Client: The target is a putative PIN family toxin component of a toxin-antitoxin system from Sphaerochaeta.

Target sequence: MRRLFVVIDTNVLVSAMIKYDSNPGQVIEFAFKGEFIPVLNEQIVSEYKEVLARPKFKLTEELISFIIDGIVDKAVMIEAEEIKIDMPDPKDVVFYAVTMEAKKLTDTYLVTGNLKHFPSRSFIVTPKQLLEVLSLRR

Starting nanobody: QVQLQESGGGLVQPGGSLRLSCAASGSTFGLFFMGWYRQAPGKQRELVAAIFLESMILYADSVKGRFTISRDNAKNTVYLQMNSLKPEDTAVYYCTAGHVALGEYYWGQGTQVTVSS

Predicted structure:
């Protein structure tokens, strides 16, 4: 079990839907191929569902459930205690907290399309940077 | 503005195989979702298989192990390999695709598959 853990910020999933042939799209693809192990908790799953259910996407409930179940099937569920940290968007705290808890177990990255929303850390990366990390470990 | 054209349908004996193809043309960049639905006479249209990206695949329980969906993004084409066909698989098969971020979904005209006993 030496696979990398990755916490995926919701904006990476959204970006994959906007531009399929993109670094965010490739990150999502690698999750489903088993190139890394996604790390989730219930709050993150709930946020994914909420975003996919946005009326503009016109996804049926069946397809939303399929996407979510597919991600969850590949993932490890890790609950984390709330971390007291100032972030530009309070909703981002859960991604950081779950990342910090997962790091107690093994190498863990947080992948986000918006680094400005998080503290500057070597394990908080863009989709492009994550793909570079994965290529070096193979 | 995506047009979908199915091909590969036909008449086949039980236990036989068919391969459906669906070519997408027009504004095909960024098709996150492609898939196959089918509609038998007197029944509602039902999902057969869906593919998101290249590797996130869903099958209806009734076709698991017999049908395989794949896509070739260079050709903007989705395929459905149908093996071990049964009379219950008789239906019009419809290709579908979606620009999910835009909420735009497209449908082909359908191709008939008939499995005669």
């Amino acid at each position: 079990m030496r696979r990398l853990f990755v916490v995926i910020d919701t904006n990476v999933l959204v970006s994959a839907m906007i531009k399929y042939d993109s670094n965010p799209g490739q990150v999502i693809e690698f999750a489903f191929k088993g190139e890394f192990i996604p790390v989730l908790n219930e709050q993150i799953v709930s946020e994914y569902k909420e975003v996919l259910a946005r009326p503009k996407f016109k996804l049926t409930e069946e397809l939303i459930s399929f996407i979510i179940d597919g991600i969850v099937d590949k993932a490890v569920m890790i609950e984390a205690e709330e971390i007291k940290i100032d972030m530009p968007d309070p909703k981002d705290v859960v991604f950081y907290a779950v990342t910090m808890e997962a790091k107690k177990l093994t190498d863990t990255y947080l992948v986000t399309g918006n680094l400005k929303h998080f503290p500057s850390r070597s394990f908080i990366v863009t989709p492009k940077q994550l793909l570079e990390v994965l290529s070096l470990r193979r | 503005q995506v047009q979908l054209q199915e091909s590969g349908g036909g008449l086949v004996q039980p236990g036989g195989s068919l391969r459906l193809s669906c070519a997408a043309s027009g504004s095909t960049f960024g098709l996150f979702f492609m898939g196959w639905y089918r509609q038998a006479p007197g029944k509602q249209r039902e999902l057969v298989a869906a593919i998101f990206l290249e590797s996130m695949i869903l099958y209806a329980d009734s076709v698991k192990g017999r049908f395989t969906i794949s896509r070739d993004n260079a050709k903007n084409t989705v395929y459905l390999q149908m093996n071990s066909l049964k009379p219950e698989d008789t239906a019009v098969y419809y290709c579908t695709a979606g620009h999910v971020a835009l909420g735009e979904y497209y449908w082909g005209q359908g191709t008939q598959v008939t499995v005669s006993s």

Consultant: All structures and effects on binding here are computed, not measured.

Client: Numbering each chain sequentially, what does the binder mutation L53Q do?

Consultant: L53, in CDR2, rests against target Y20, I28 and E29. Glutamine is predicted to diminish binding sharply. No reliable pose emerges, perhaps because a polar amide suits this largely nonpolar patch poorly.

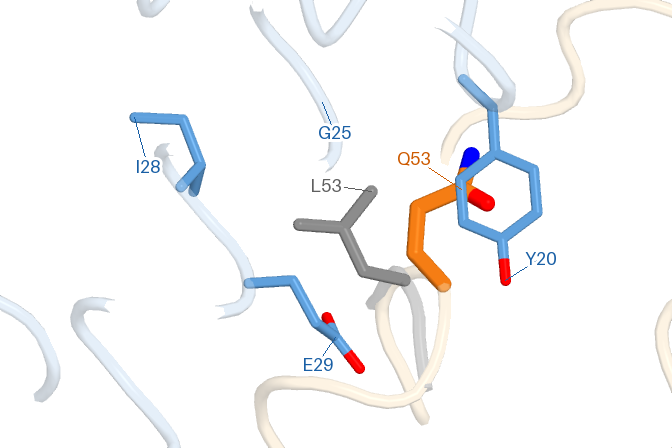
L53Q overlaid on the earlier pose, with the old side chain gray, the new one orange, and target Y20, G25, I28 and E29 blue. Each close-up shows one of several predicted models, with close polar atoms joined by dashes; the text counts only contacts that most of the models share.

Client: What about I57W?

Consultant: I57, in CDR2, has no stable target contact. Predicted binding is essentially unchanged, so isoleucine stays. Tryptophan only grazes target F66, probably burying too little surface to matter.

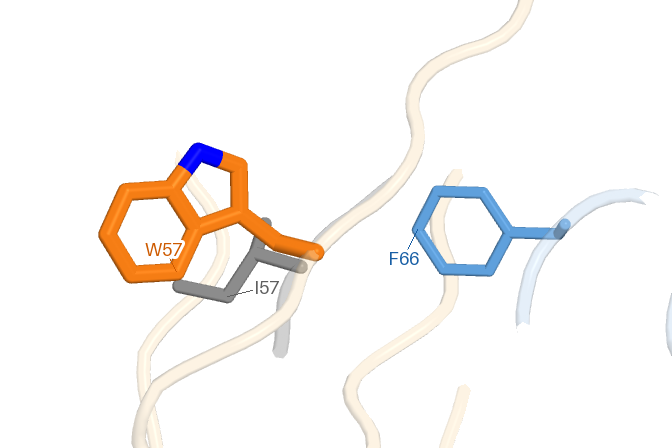
I57W beside target F66.

Client: And S55A?

Consultant: This CDR2 serine touches target K33 and hydrogen-bonds to target E29 through both backbone and side chain. Alanine is predicted to boost binding greatly and joins the baseline. It keeps the backbone bond and lies against both residues, while binder F32 moves from target A16 and M17 to the K19–D21 loop. The hydroxyl's bond may not have repaid the cost of shedding water.

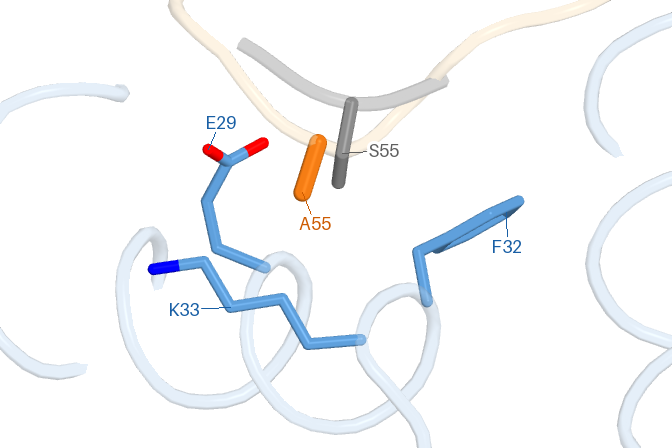
S55A with target E29, F32 and K33.

Client: How does F32R fare?

Consultant: Binder F32, in CDR1, now leans on target K19, Y20 and D21. This step is predicted to diminish binding. Arginine hydrogen-bonds to the backbone of K19 and Y20, but binder F52 and M56 lose contact with Y20. The new bonds may not make up for the lost nonpolar packing.

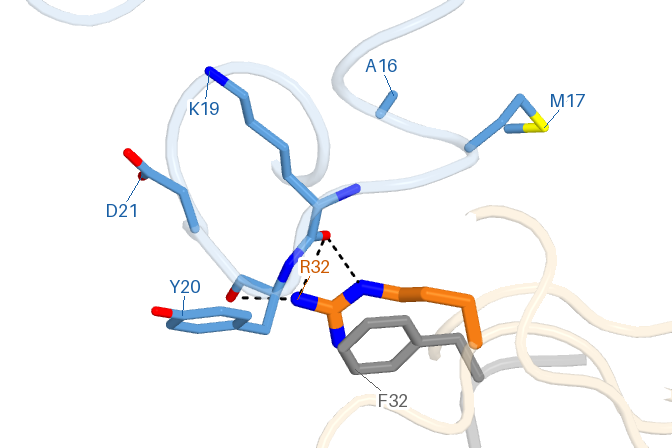
F32R with target A16, M17, K19, Y20 and D21.

Client: What happens with L102G?

Consultant: L102, in CDR3, only brushes target K56. Glycine is predicted to diminish binding substantially. It makes a backbone hydrogen bond to target K58, while binder F32 leaves the target's K19–D21 loop. Leucine's own contacts don't explain the drop; glycine may make CDR3 too flexible.

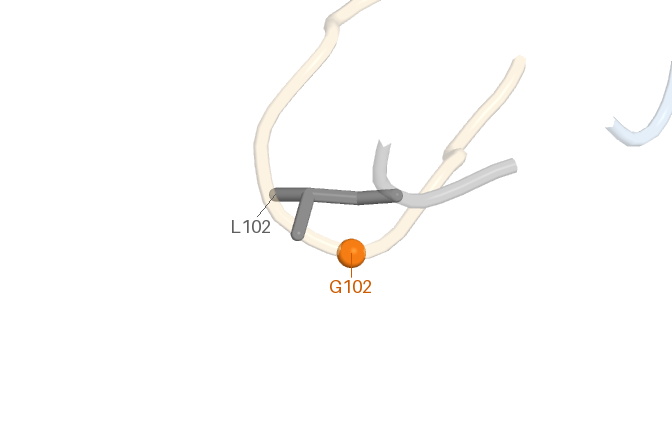
L102G, with no target residue near enough to draw.

Client: Suppose L53T, Y59N and Y105G come together?

Consultant: In CDR2, L53 touches target Y20 and Y59 skims target F66. Y105, in CDR3, lies against target K58 and hydrogen-bonds to the backbone of target F57. The combination is predicted to diminish binding severely. The pose shifts, T53 hydrogen-bonds to target E29, and neither N59 nor G105 holds a contact. Removing large side chains probably costs packing, though no single mutation can be blamed.

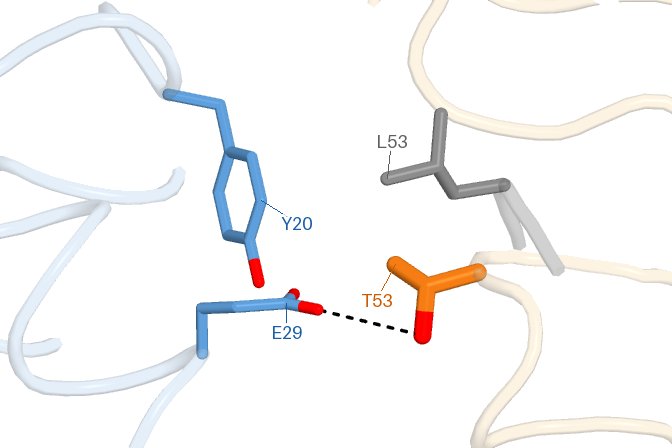
L53T near target Y20 and E29, with the old binder overlaid on the new pose.

Client: And M56L, I57T and L58K together?

Consultant: All are in CDR2. M56 contacts target Y20, F32 and I67, with a backbone hydrogen bond to E29. I57 grazes target F32, and L58 meets target F32, F66 and I67. This step is predicted to boost binding, and all three enter the baseline.

In a shifted pose, L56 sits against target F32 and G70, and T57 has no lasting contact. Binder K58 touches target F66 and forms a salt bridge with D73, while binder F32 returns to target A16. The charge pair and the repacking may both help, but their effects cannot be separated.

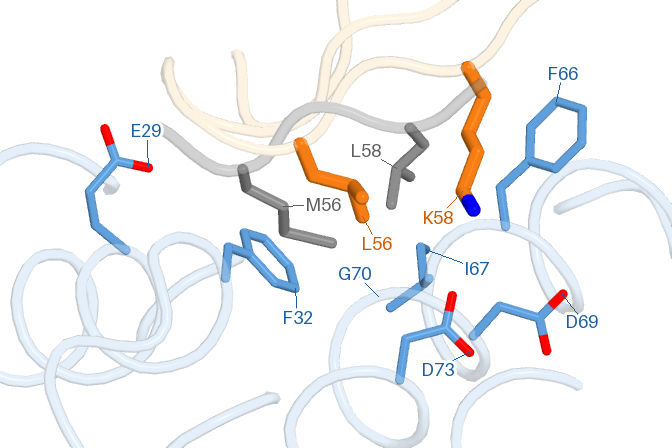
M56L and L58K with target residues including F32, F66, G70 and D73.

Client: What do F29M, L56I and V100L do as a set?

Consultant: F29, in CDR1, touches target K19 and shares a backbone hydrogen bond with Y20. L56 meets target F32 and G70, and V100, in CDR3, nestles against target M17, F57 and L59. Together they are predicted to diminish binding drastically, leaving no dependable pose. All three remain hydrophobic, which suggests that shape matters at one or more of these sites.

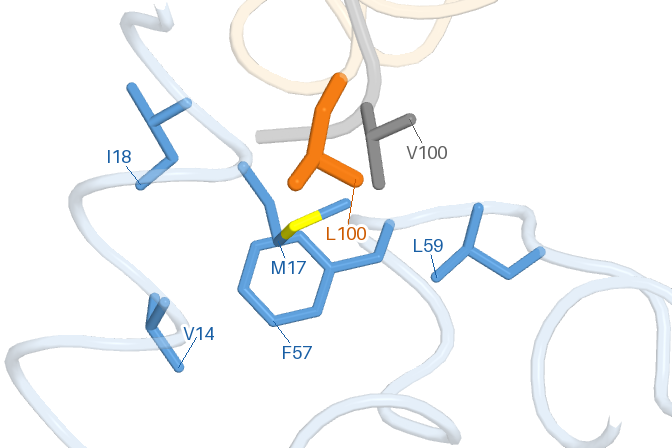
V100L with target V14, M17, I18, F57 and L59.

Client: How about T28D?

Consultant: T28, in CDR1, makes only glancing contact with target Y20. Aspartate is predicted to diminish binding. It finds no steady partner, binder F29 loses its backbone bond to Y20, and binder F32 loses target A16 and F32. The harm may be indirect, through a rearranged CDR1.

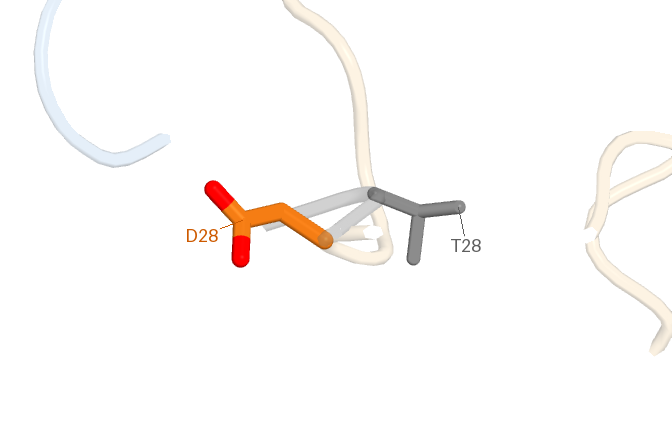
T28D, with no target residue close enough to show.

Client: What if L53G, E54D and Y105A are combined?

Consultant: L53 now contacts target Y20, I28, E29 and F32. Its CDR2 neighbour E54 makes a backbone hydrogen bond to target E29, despite their like charges, and Y105 engages target F57 and K58. The step is predicted to diminish binding greatly. D54 keeps both the bond and the charge conflict, G53 scarcely reaches the target, and A105 loses contact. Lost packing at 53 and 105 is a plausible cause, though neither is isolated.

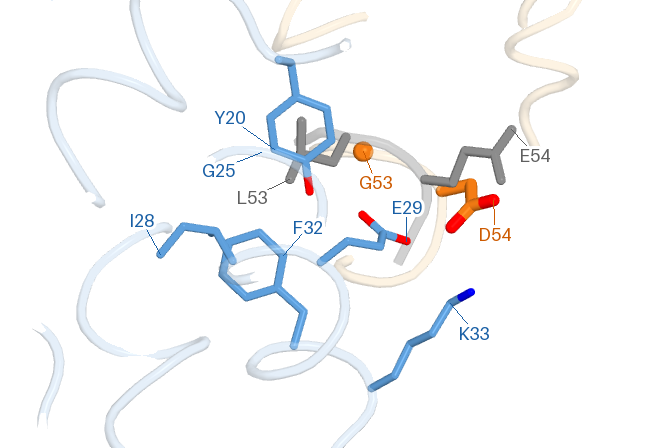
L53G and E54D with target residues including Y20, I28, E29 and F32.

Client: What does V100F do?

Consultant: V100 sits against target M17, F57 and L59. Phenylalanine here is predicted to diminish binding. It keeps M17 and L59 but loses F57, and the backbone bond between binder G103 and target K56 disappears. The ring is probably too bulky for CDR3 to settle as before.

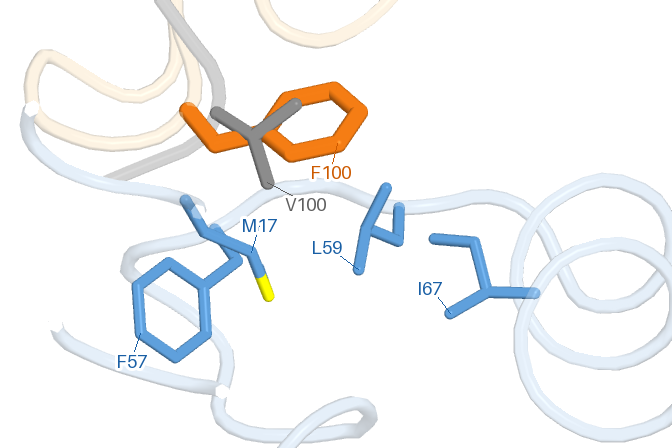
V100F with target M17, F57, L59 and I67.

Client: And L56D?

Consultant: L56 rests on target F32 and G70. This mutation is predicted to diminish binding steeply, and the binder can no longer be placed with confidence. Burying a carboxylate against that nonpolar surface is likely costly.

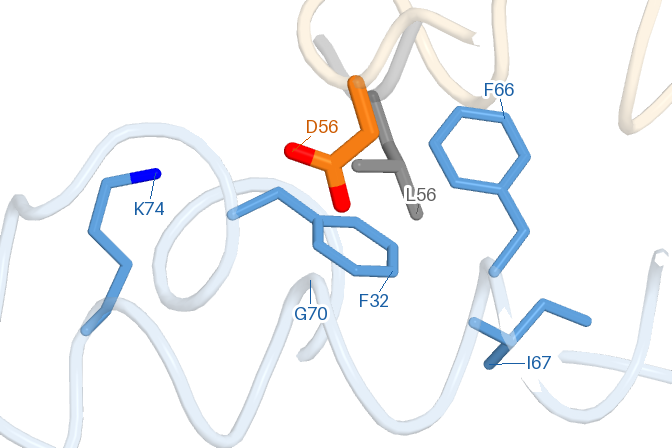
L56D with target F32, F66, I67, G70 and K74.

Client: How does Y105D turn out?

Consultant: Y105 hydrogen-bonds to the backbone of target F57 and lies along target K58. Replacing it is predicted to diminish binding heavily. Aspartate hardly reaches that lysine, and binder V100 loses target L59. An opposite charge apparently cannot replace tyrosine's reach and packing, even with a new salt bridge from binder K58 to target E62.

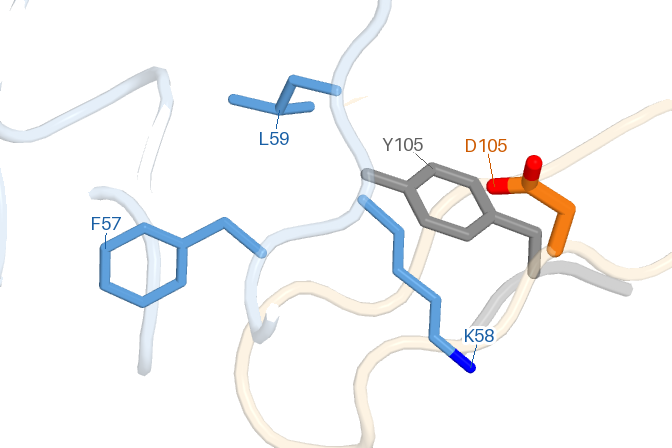
Y105D with target F57, K58 and L59.

Client: What about F32P?

Consultant: In this baseline, binder F32 contacts target A16, M17, F32 and I67. Proline is predicted to diminish binding. It merely brushes M17, and binder F29 loses its hold on target K19 and Y20. Proline probably underfills the site and may distort CDR1.

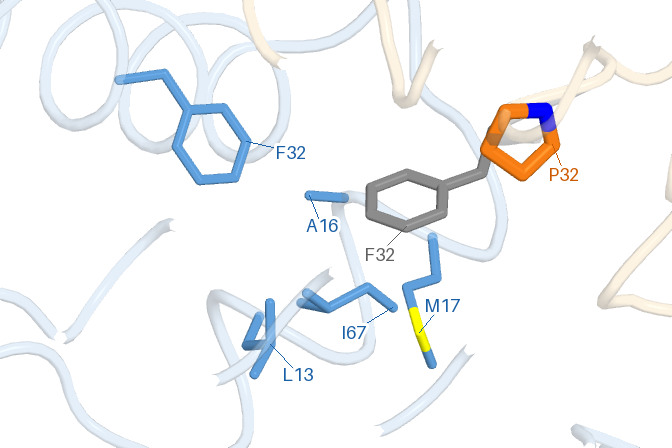
F32P with target L13, A16, M17, F32 and I67.

Client: And V100H?

Consultant: The valine's partners are still target M17, F57 and L59. Histidine is predicted to diminish binding by a wide margin. It touches M17 and L59 and hydrogen-bonds to the F57 backbone, but binder Y105 loses its own bond there, and binder G103 loses its bond to target K56. As with phenylalanine, bulk may displace the loop, with polarity a possible added penalty.

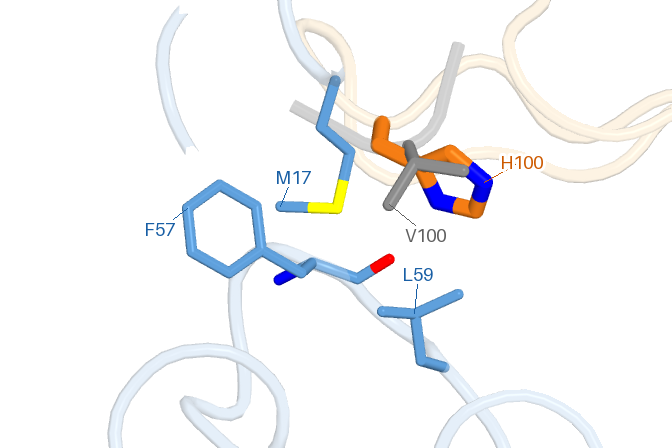
V100H with target M17, F57 and L59.

Client: Which design comes out best?

Consultant: The one carrying S55A, M56L, I57T and L58K. Together these are predicted to boost binding greatly over the start, with a confidently modelled interface.

Final sequence: QVQLQESGGGLVQPGGSLRLSCAASGSTFGLFFMGWYRQAPGKQRELVAAIFLEALTKYADSVKGRFTISRDNAKNTVYLQMNSLKPEDTAVYYCTAGHVALGEYYWGQGTQVTVSS

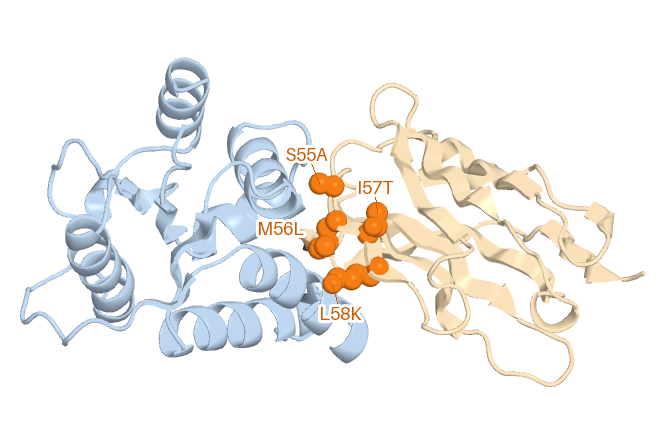
The final complex, with the target pale blue, the binder pale orange and side chains that differ from the start as orange spheres.

Client: So what does this target want from a binder?

Consultant: The predictions favor closely fitted hydrophobic side chains, supported by backbone hydrogen bonds. In CDR1, that means phenylalanine at 32 against target A16, M17, F32 and I67, with binder F29 bonded to the backbone of target Y20.

In CDR2, they favor leucine at 53 and small, nonpolar alanine at 55 along the target helix bearing E29, while binder F52 covers target L63, F66 and I67. Leucine at 56 and a lysine at 58 that reaches target D73 are favored as a set with T57. In CDR3, they favor compact valine at 100 and tyrosine at 105, both meeting the target around F57.

They argue against glutamine at 53, aspartate at 28, 56 or 105, arginine or proline at 32, rings at 100 and glycine at 102. Even residues with little target contact, such as binder T28 and L102, may be worth keeping for the loop shapes they support.